User: The target is a segment of human ubiquitin carboxyl-terminal hydrolase 19 (USP19), an enzyme that removes ubiquitin from proteins. The binder is an antibody Fv.

Target: LAFVKNDSYEKGPDSVVVHVYVKEICRDTSRVLFREQDFTLIFQTRDGNFLRLHPGCGPHTTFRWQVKLRNLIEPEQCTFCFTASRIDICLRKRQSQRWGGLE

Starting design: VH: QVQLVQSGAEVKKPGASVKVSCKASGYTFTDYYIHWVRQAPGQGLEWMGRINPSGGSTKYAPRLQDRVTMTRDTSTSTVYMELSSLRSEDTAVYYCARDEFVGATEVYYFDYWGQGTTVTVSS VL: DVVMTQSPLSLPVTLGQPASISCKSSQSLVYSDGNTYLNWFQQRPGQSPRRLIYKVSNRDSGVPDRFSGSGSGTDFTLKISRVEAEDVGVYYCMQGTHWPYTFGQGTRLEIK

Predicted structure:
């Protein structure tokens, strides 16, 4: 599993937003898998700064980052987006409650 | 290697039920939807529905929703499709097919298919 | 339901010659995320369907580069630049944009 620089915040009563700071994501080979209480980011990247932190890895290496969540989500209502500078993940909470933390 | 292995051929009478299994291997079972698609003799493909193995939620084609039930057993990585009140027009090869989650959209690729299960409904 | 109409339904082709299959949808297949979920499948005699092309033009892993997909909106095409004997079978387009998901009626490719 990869360690990635990230942050998160609650967006109202129903959502959690997660930002993952990895650039140059290979869109065709990268995705986020959502389950009821976790998600798994699977990605390839050409981000030189990220790759330098992972000796022996390159643009064809598949990285995996799984996060076990504090509370339940609705997987089919969660979204993700790859931008030039980061990965944005929006988690839809199953219950409208404050989590107080991602994990 | 990703594999979807289905149960064997079935011969049924009209009015009976059939339950076809699809055992998945080579990947994390709960990460992917399983779809069922059927093909009547000499005919094209008809999508029947899908199941999310993580929570067991289902979506069925409207034409079949009153007769089809899909379930799963996560301990054996197996999906089941049961079709009740069989009619002769239900004679077909039944396929399971895998699809990945794509964010919040249920957009399907059907990247791996089972070998097919022949169900014959005859009196 | 979105109707997917393929033409021709039967396509005899001489080995080594090109083949082209049309697929038209009764509604736009552009999804709210900007992607177009039009897929092509090949079913060889006696076999399960195999995905060839996804999202209009992306070849699946292991699919020869003689296969290409194109199109937009409601009009789509699968092309085979040089037909080989192993290409015999039925080709289906399929839309995954609208509920319920639907297939074209199939195009049977044969070597004449």
């Amino acid at each position: 599993l990869a360690f990635v620089k990230n942050d998160s915040y609650e967006k109202g009563p129903d959502s959690v937003v997660v930002h993952v700071y990895v650039k140059e994501i290979c869109r065709d080979t990268s995705r986020v898998l959502f389950r009821e209480q976790d998600f798994t980011l699977i990605f390839q990247t050409r981000d030189g700064n990220f790759l330098r932190l992972h000796p022996g890895c390159g643009p064809h290496t598949t990285f995996r980052w799984q996060v076990k969540l504090r509370n339940l989500i609705e997987p089919e209502q969660c979204t993700f987006c790859f931008t030039a500078s980061r990965i944005d993940i929006c988690l839809r909470k199953r219950q409208s409650q404050r989590w107080g933390g991602l994990e | 290697q990703v594999q979807l292995v289905q149960s064997g051929a079935e011969v049924k009478k009209p009015g009976a039920s059939v339950k076809v299994s699809c055992k998945a291997s080579g990947y994390t079972f709960t990460d992917y939807y399983i779809h069922w698609v059927r093909q009547a003799p000499g005919q094209g493909l008809e999508w029947m529905g899908r199941i999310n193995p993580s929570g067991g939620s289902t979506k069925y084609a409207p034409r079949l929703q009153d007769r089809v039930t899909m379930t799963r057993d996560t301990s054996t990585s197996t999906v089941y499709m049961e079709l009740s009140s069989l009619r002769s027009e239900d004679t077909a090869v039944y396929y399971c097919a895998r699809d990945e989650f794509v964010g919040a959209t249920e957009v399907y690729y059907f990247d791996y298919w089972g070998q097919g299960t022949t169900v014959t409904v005859s009196s | 339901d979105v109707v997917m109409t393929q033409s021709p339904l039967s396509l005899p082709v001489t080995l080594g010659q090109p083949a082209s299959i049309s697929c038209k949808s009764s509604q736009s297949l552009v999804y709210s995320d900007g992607n177009t979920y039009l897929n092509w499948f090949q079913q060889r005699p006696g076999q399960s369907p195999r995905r060839l092309i996804y999202k209009v033009s992306n070849r699946d892993s292991g699919v020869p580069d003689r296969f290409s997909g194109s199109g937009s909106g409601t009009d789509f095409t699968l092309k085979i630049s040089r037909v080989e004997a192993e290409d015999v079978g039925v080709y289906y387009c399929m839309q995954g944009t609208h509920w319920p998901y639907t297939f074209g009626q199939g195009t049977r490719l044969e070597i004449k």

What is the site like?

Model: It spans strands and loops around target residues 27–36 and 75–80, mixing charged and hydrophobic side chains. Numbering is sequential along each chain, including VH and VL. All structures and binding effects here are computed, not measured.

User: Each mutant is compared with the best design so far, the template. What does VH T30D/F101I do?

Model: VH Thr30 is in CDR-H1 and Phe101 in CDR-H3. Their contacts are unknown, because the starting design cannot be placed reliably on the target. Predicted binding stays equally poor, and the placement stays uncertain.

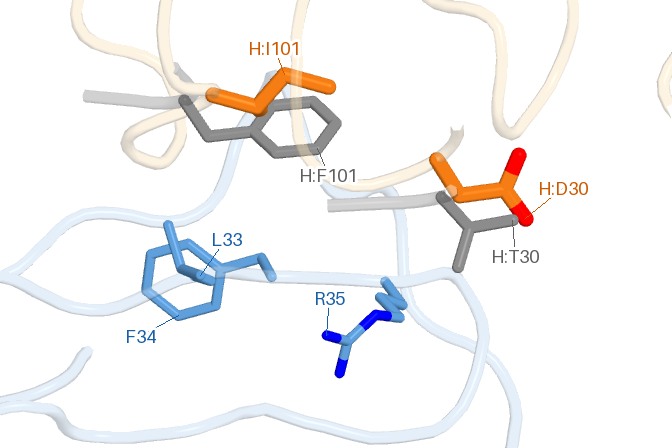
VH T30D/F101I is shown with old side chains in gray, new ones in orange, and target Leu33, Phe34 and Arg35 in blue. The close-ups each come from a single predicted structure, whose polar contacts are dashed; the text counts only contacts that most of the models share.

User: And VH F101I with VL Y31F/S32T?

Model: This adds two CDR-L1 mutations, also at positions without known partners. The mutant fares just as poorly in the prediction and finds no dependable binding mode.

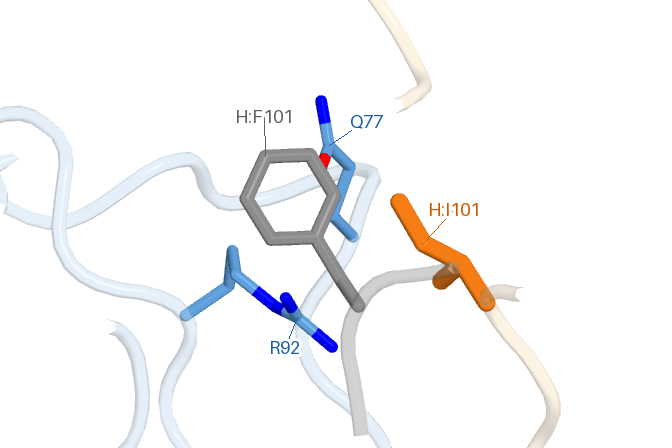
VH F101I appears with target Gln77 and Arg92, the old binder overlaid on the new pose.

User: What about VH T105F?

Model: A CDR-H3 threonine with unknown contacts becomes a large aromatic residue. Predicted affinity is no better, and there is no trustworthy structure to interpret.

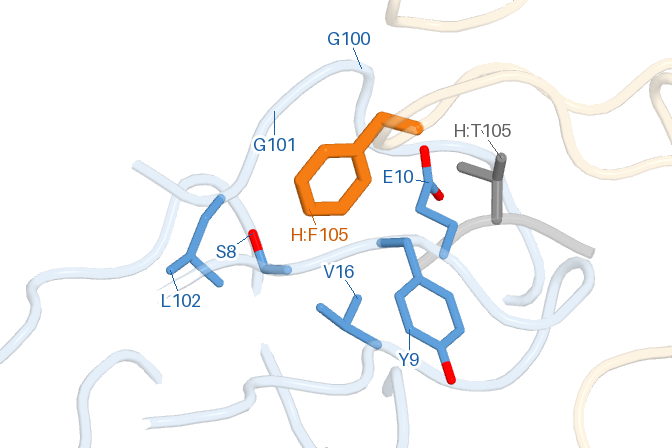
VH T105F appears with target Tyr9, Val16 and Leu102, the old binder overlaid on the new pose.

User: What happens with VL N58Y/W99Y?

Model: VL Asn58 in CDR-L2 and Trp99 in CDR-L3 have no assignable contacts. Predicted binding is as poor as before and the pose remains unresolved, but this mutant nevertheless becomes the template.

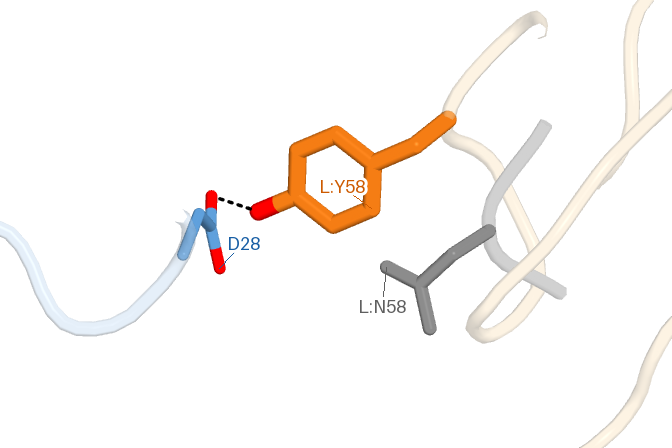
VL N58Y is shown with target Asp28.

User: How does VL K55R fare?

Model: This keeps a positive charge in CDR-L2, where the lysine's partners are uncertain. The prediction is equally poor, again without a reliable placement, so the lysine stays.

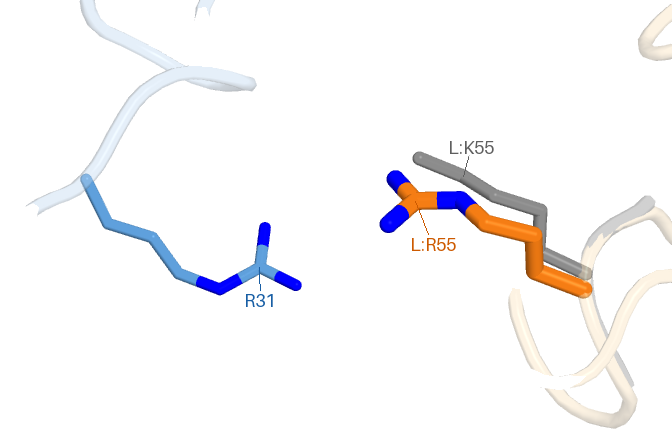
VL K55R appears with target Arg31, the old binder superimposed on the new pose.

User: And VH S57R?

Model: VH Ser57 lies in CDR-H2, with no established contacts. The mutant comes out about level in the prediction and is not kept. The arginine does rest against target Glu76, a plausible partner for a positive side chain, but brings no evident benefit.

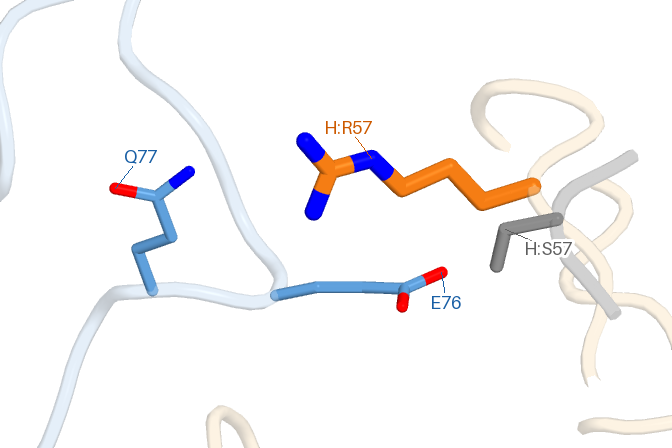
VH S57R is shown with target Glu76 and Gln77.

User: What about VH F101I with VL Y99W?

Model: Neither VH Phe101 nor VL Tyr99, which reverts to tryptophan, has defined contacts in the template. Predicted binding is stronger, and both mutations carry forward.

VH Ile101 forms a backbone-to-backbone hydrogen bond with target Phe34 and sits against target Pro75, while VL Trp99 makes no lasting contact. The smaller, beta-branched isoleucine may help CDR-H3 lie along the target strand. Yet F101I did not help in its earlier combinations, which lacked VL Tyr58, so any benefit seems to depend on context.

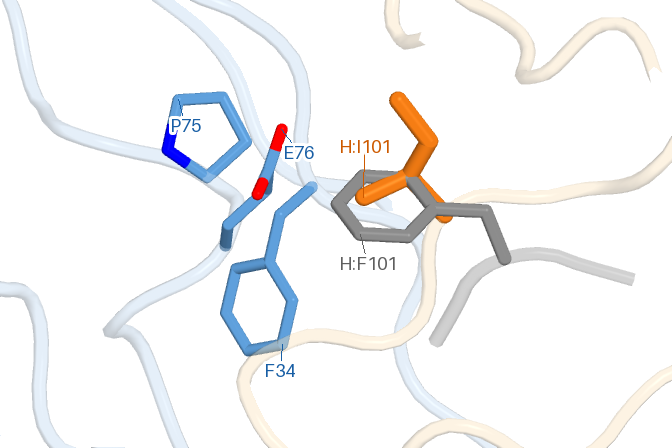
VH F101I is shown with target Phe34, Pro75 and Glu76.

User: What does VH I101L with VL Y58N do?

Model: VH Ile101 has the contacts just described. VL Tyr58 hydrogen-bonds to target Asp28 and lies against both it and Thr29. The mutant comes out far behind in the prediction and is dropped.

It no longer has a reliable pose. Leucine branches differently and may shift the loop, while asparagine lacks tyrosine's reach and broad ring. Either change, or both, could be responsible.

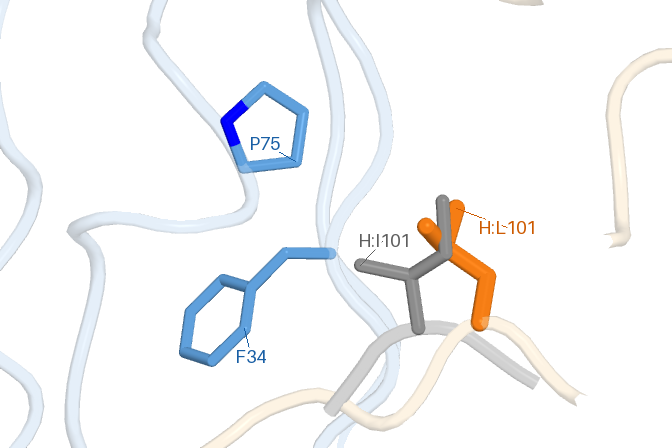
VH I101L is shown with target Phe34 and Pro75.

User: And VL Y31H/S32Y/Y58N?

Model: VL Tyr31 and Ser32 have no consistent target contacts, whereas Tyr58 meets target Asp28 and Thr29. Predicted affinity is probably lower, and the template stands.

The placement becomes uncertain again. This mutant shares Y58N with the previous one, which suggests the tyrosine matters, though neither isolates it.

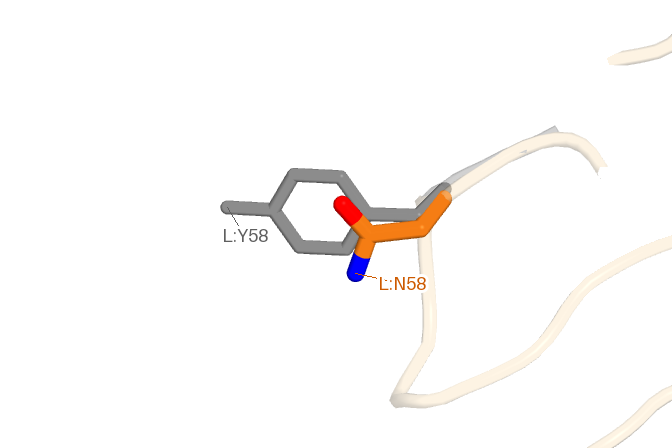
VL Y58N is shown with the old binder overlaid on the new pose and no target residue near enough to draw.

User: How about VH V102L with VL T97S/W99Y?

Model: VH Val102 in CDR-H3 only grazes target Val32, Leu33, Phe34 and Phe80. VL Thr97 and Trp99 in CDR-L3 make no sustained contact. The combination is predicted to strengthen binding greatly and becomes the template.

VH Leu102 now presses against target Arg31, while VH Ile101 loses its contact with target Pro75. Neither new VL residue engages the target steadily. Leucine's extra length may let it reach the nonpolar stem of the arginine, but the VL mutations could contribute indirectly, so the gain belongs to the set.

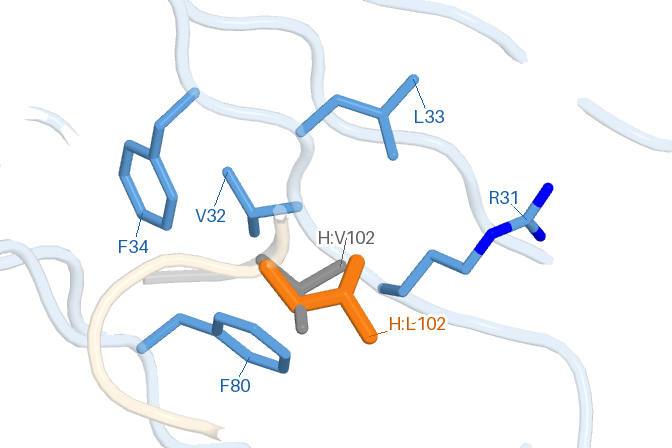
VH V102L is shown with target Arg31, Val32, Leu33, Phe34 and Phe80.

User: What does VH E106P do?

Model: VH Glu106 in CDR-H3 sits close to target Glu76, another negative charge. With proline, predicted binding is weaker, so the glutamate stays.

Proline makes no stable contact. Elsewhere, VH Leu102 gains packing with target Leu33, VH Thr105 meets target Phe80, and VH Tyr108 hydrogen-bonds to target Arg31. These gains and the removal of a like charge do not explain the result. Proline may constrain the loop unfavorably.

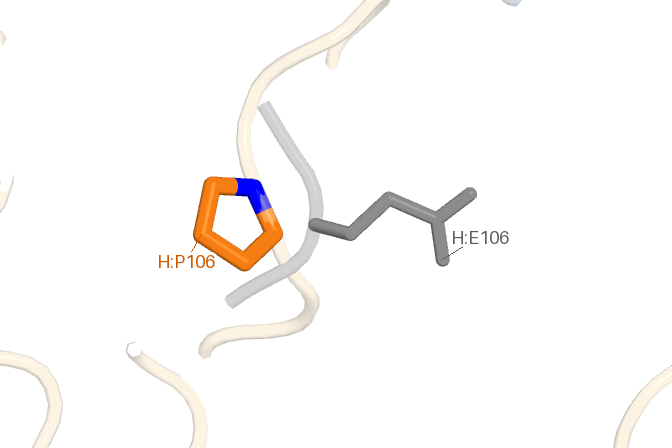
VH E106P is shown with no target residue close enough to draw.

User: And VH N52Y/S57R/E106P?

Model: In CDR-H2, VH Asn52 and Ser57 both hydrogen-bond to target Glu76, and Asn52 also lies against it. VH Glu106 is the nearby like charge. Predicted affinity is about unchanged, and the template is retained.

VH Tyr52 hydrogen-bonds to target Glu36 and contacts target Pro75 and Glu76. That Glu76 gains a salt bridge from VH Arg57 and a hydrogen bond from VH Tyr33, while VH Ile101 and Leu102 add packing with target Pro75 and Leu33, respectively. However, VH Asp31 loses its salt bridge to target Arg35, VL Asn35 its hydrogen bond to the target Arg27 backbone, and VL Tyr58 its contact with target Thr29. Gains and losses may cancel.

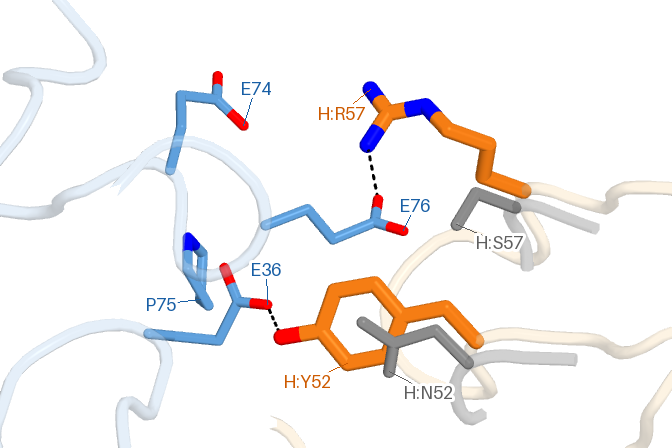
VH N52Y/S57R is shown with target Glu36, Glu74, Pro75 and Glu76.

User: What about VH Y33H?

Model: VH Tyr33 in CDR-H1 leans on target Glu76. Histidine is predicted to weaken binding sharply and is not adopted. No dependable pose remains, perhaps because the smaller, more polar ring cannot supply the same packing.

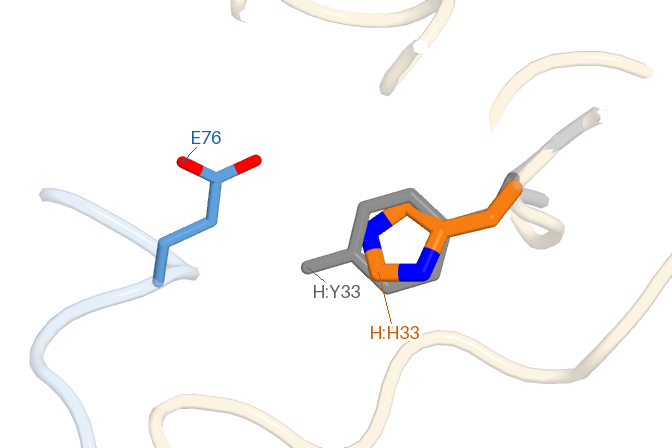
VH Y33H is shown with target Glu76.

User: How does VH R50N fare?

Model: VH Arg50 in CDR-H2 forms a salt bridge with target Glu76. This mutant comes out behind in the prediction, so the arginine stays.

Asparagine makes no persistent contact. Target Glu76 gains a hydrogen bond from VH Tyr33 and is no longer close to VH Glu106, but this apparently does not make up for the lost charge pair.

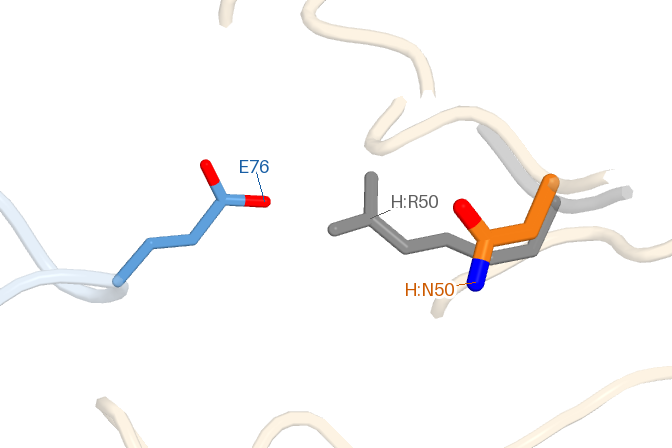
VH R50N is shown with target Glu76.

User: Which design is best overall?

Model: It is the one carrying VH F101I/V102L and VL N58Y/T97S/W99Y. Its predicted binding is far stronger than the starting design's, with moderate confidence in the modelled interface.

Its sequence: VH: QVQLVQSGAEVKKPGASVKVSCKASGYTFTDYYIHWVRQAPGQGLEWMGRINPSGGSTKYAPRLQDRVTMTRDTSTSTVYMELSSLRSEDTAVYYCARDEILGATEVYYFDYWGQGTTVTVSS VL: DVVMTQSPLSLPVTLGQPASISCKSSQSLVYSDGNTYLNWFQQRPGQSPRRLIYKVSYRDSGVPDRFSGSGSGTDFTLKISRVEAEDVGVYYCMQGSHYPYTFGQGTRLEIK

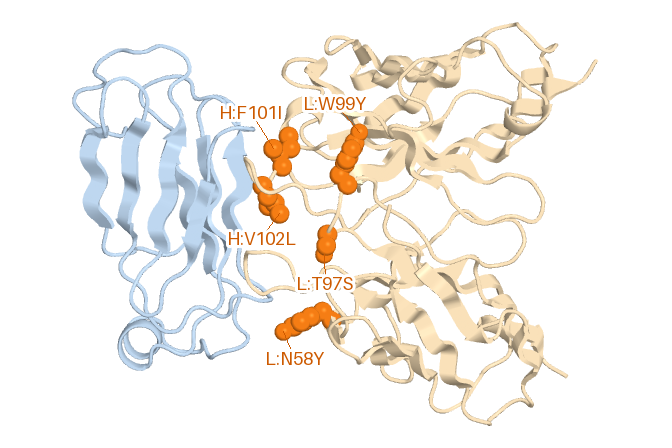
The whole final complex shows the target in pale blue, the binder in pale orange, and side chains that differ from the start as orange spheres.

User: What does this target want from a binder?

Model: The predictions favor surrounding target Glu76 with a positive charge at VH Arg50, an aromatic ring at VH Tyr33, and hydrogen bonds from VH Asn52 and Ser57. Single mutations support the first two most directly.

In CDR-H3, they favor aliphatic side chains at VH Ile101 and Leu102, although both arrive alongside other mutations. The backbones of VH Ile101 and Ala104 pair with those of target Phe34 and Cys78, while target Arg31 receives packing from VH Leu102 and a salt bridge from VH Glu100.

Elsewhere, acidic VH Asp31 pairs with target Arg35, and VH Ser54 hydrogen-bonds to target Glu36. The target's Arg27–Thr29 loop appears to suit tyrosine at VL 58, with VL Asn35 and Lys55 hydrogen-bonding to the loop's backbone.

The predictions disfavor VH Y33H, R50N and, on its own, E106P, along with the tested combinations containing VH I101L or VL Y58N. Adding contacts or removing an apparent repulsion does not guarantee higher predicted affinity.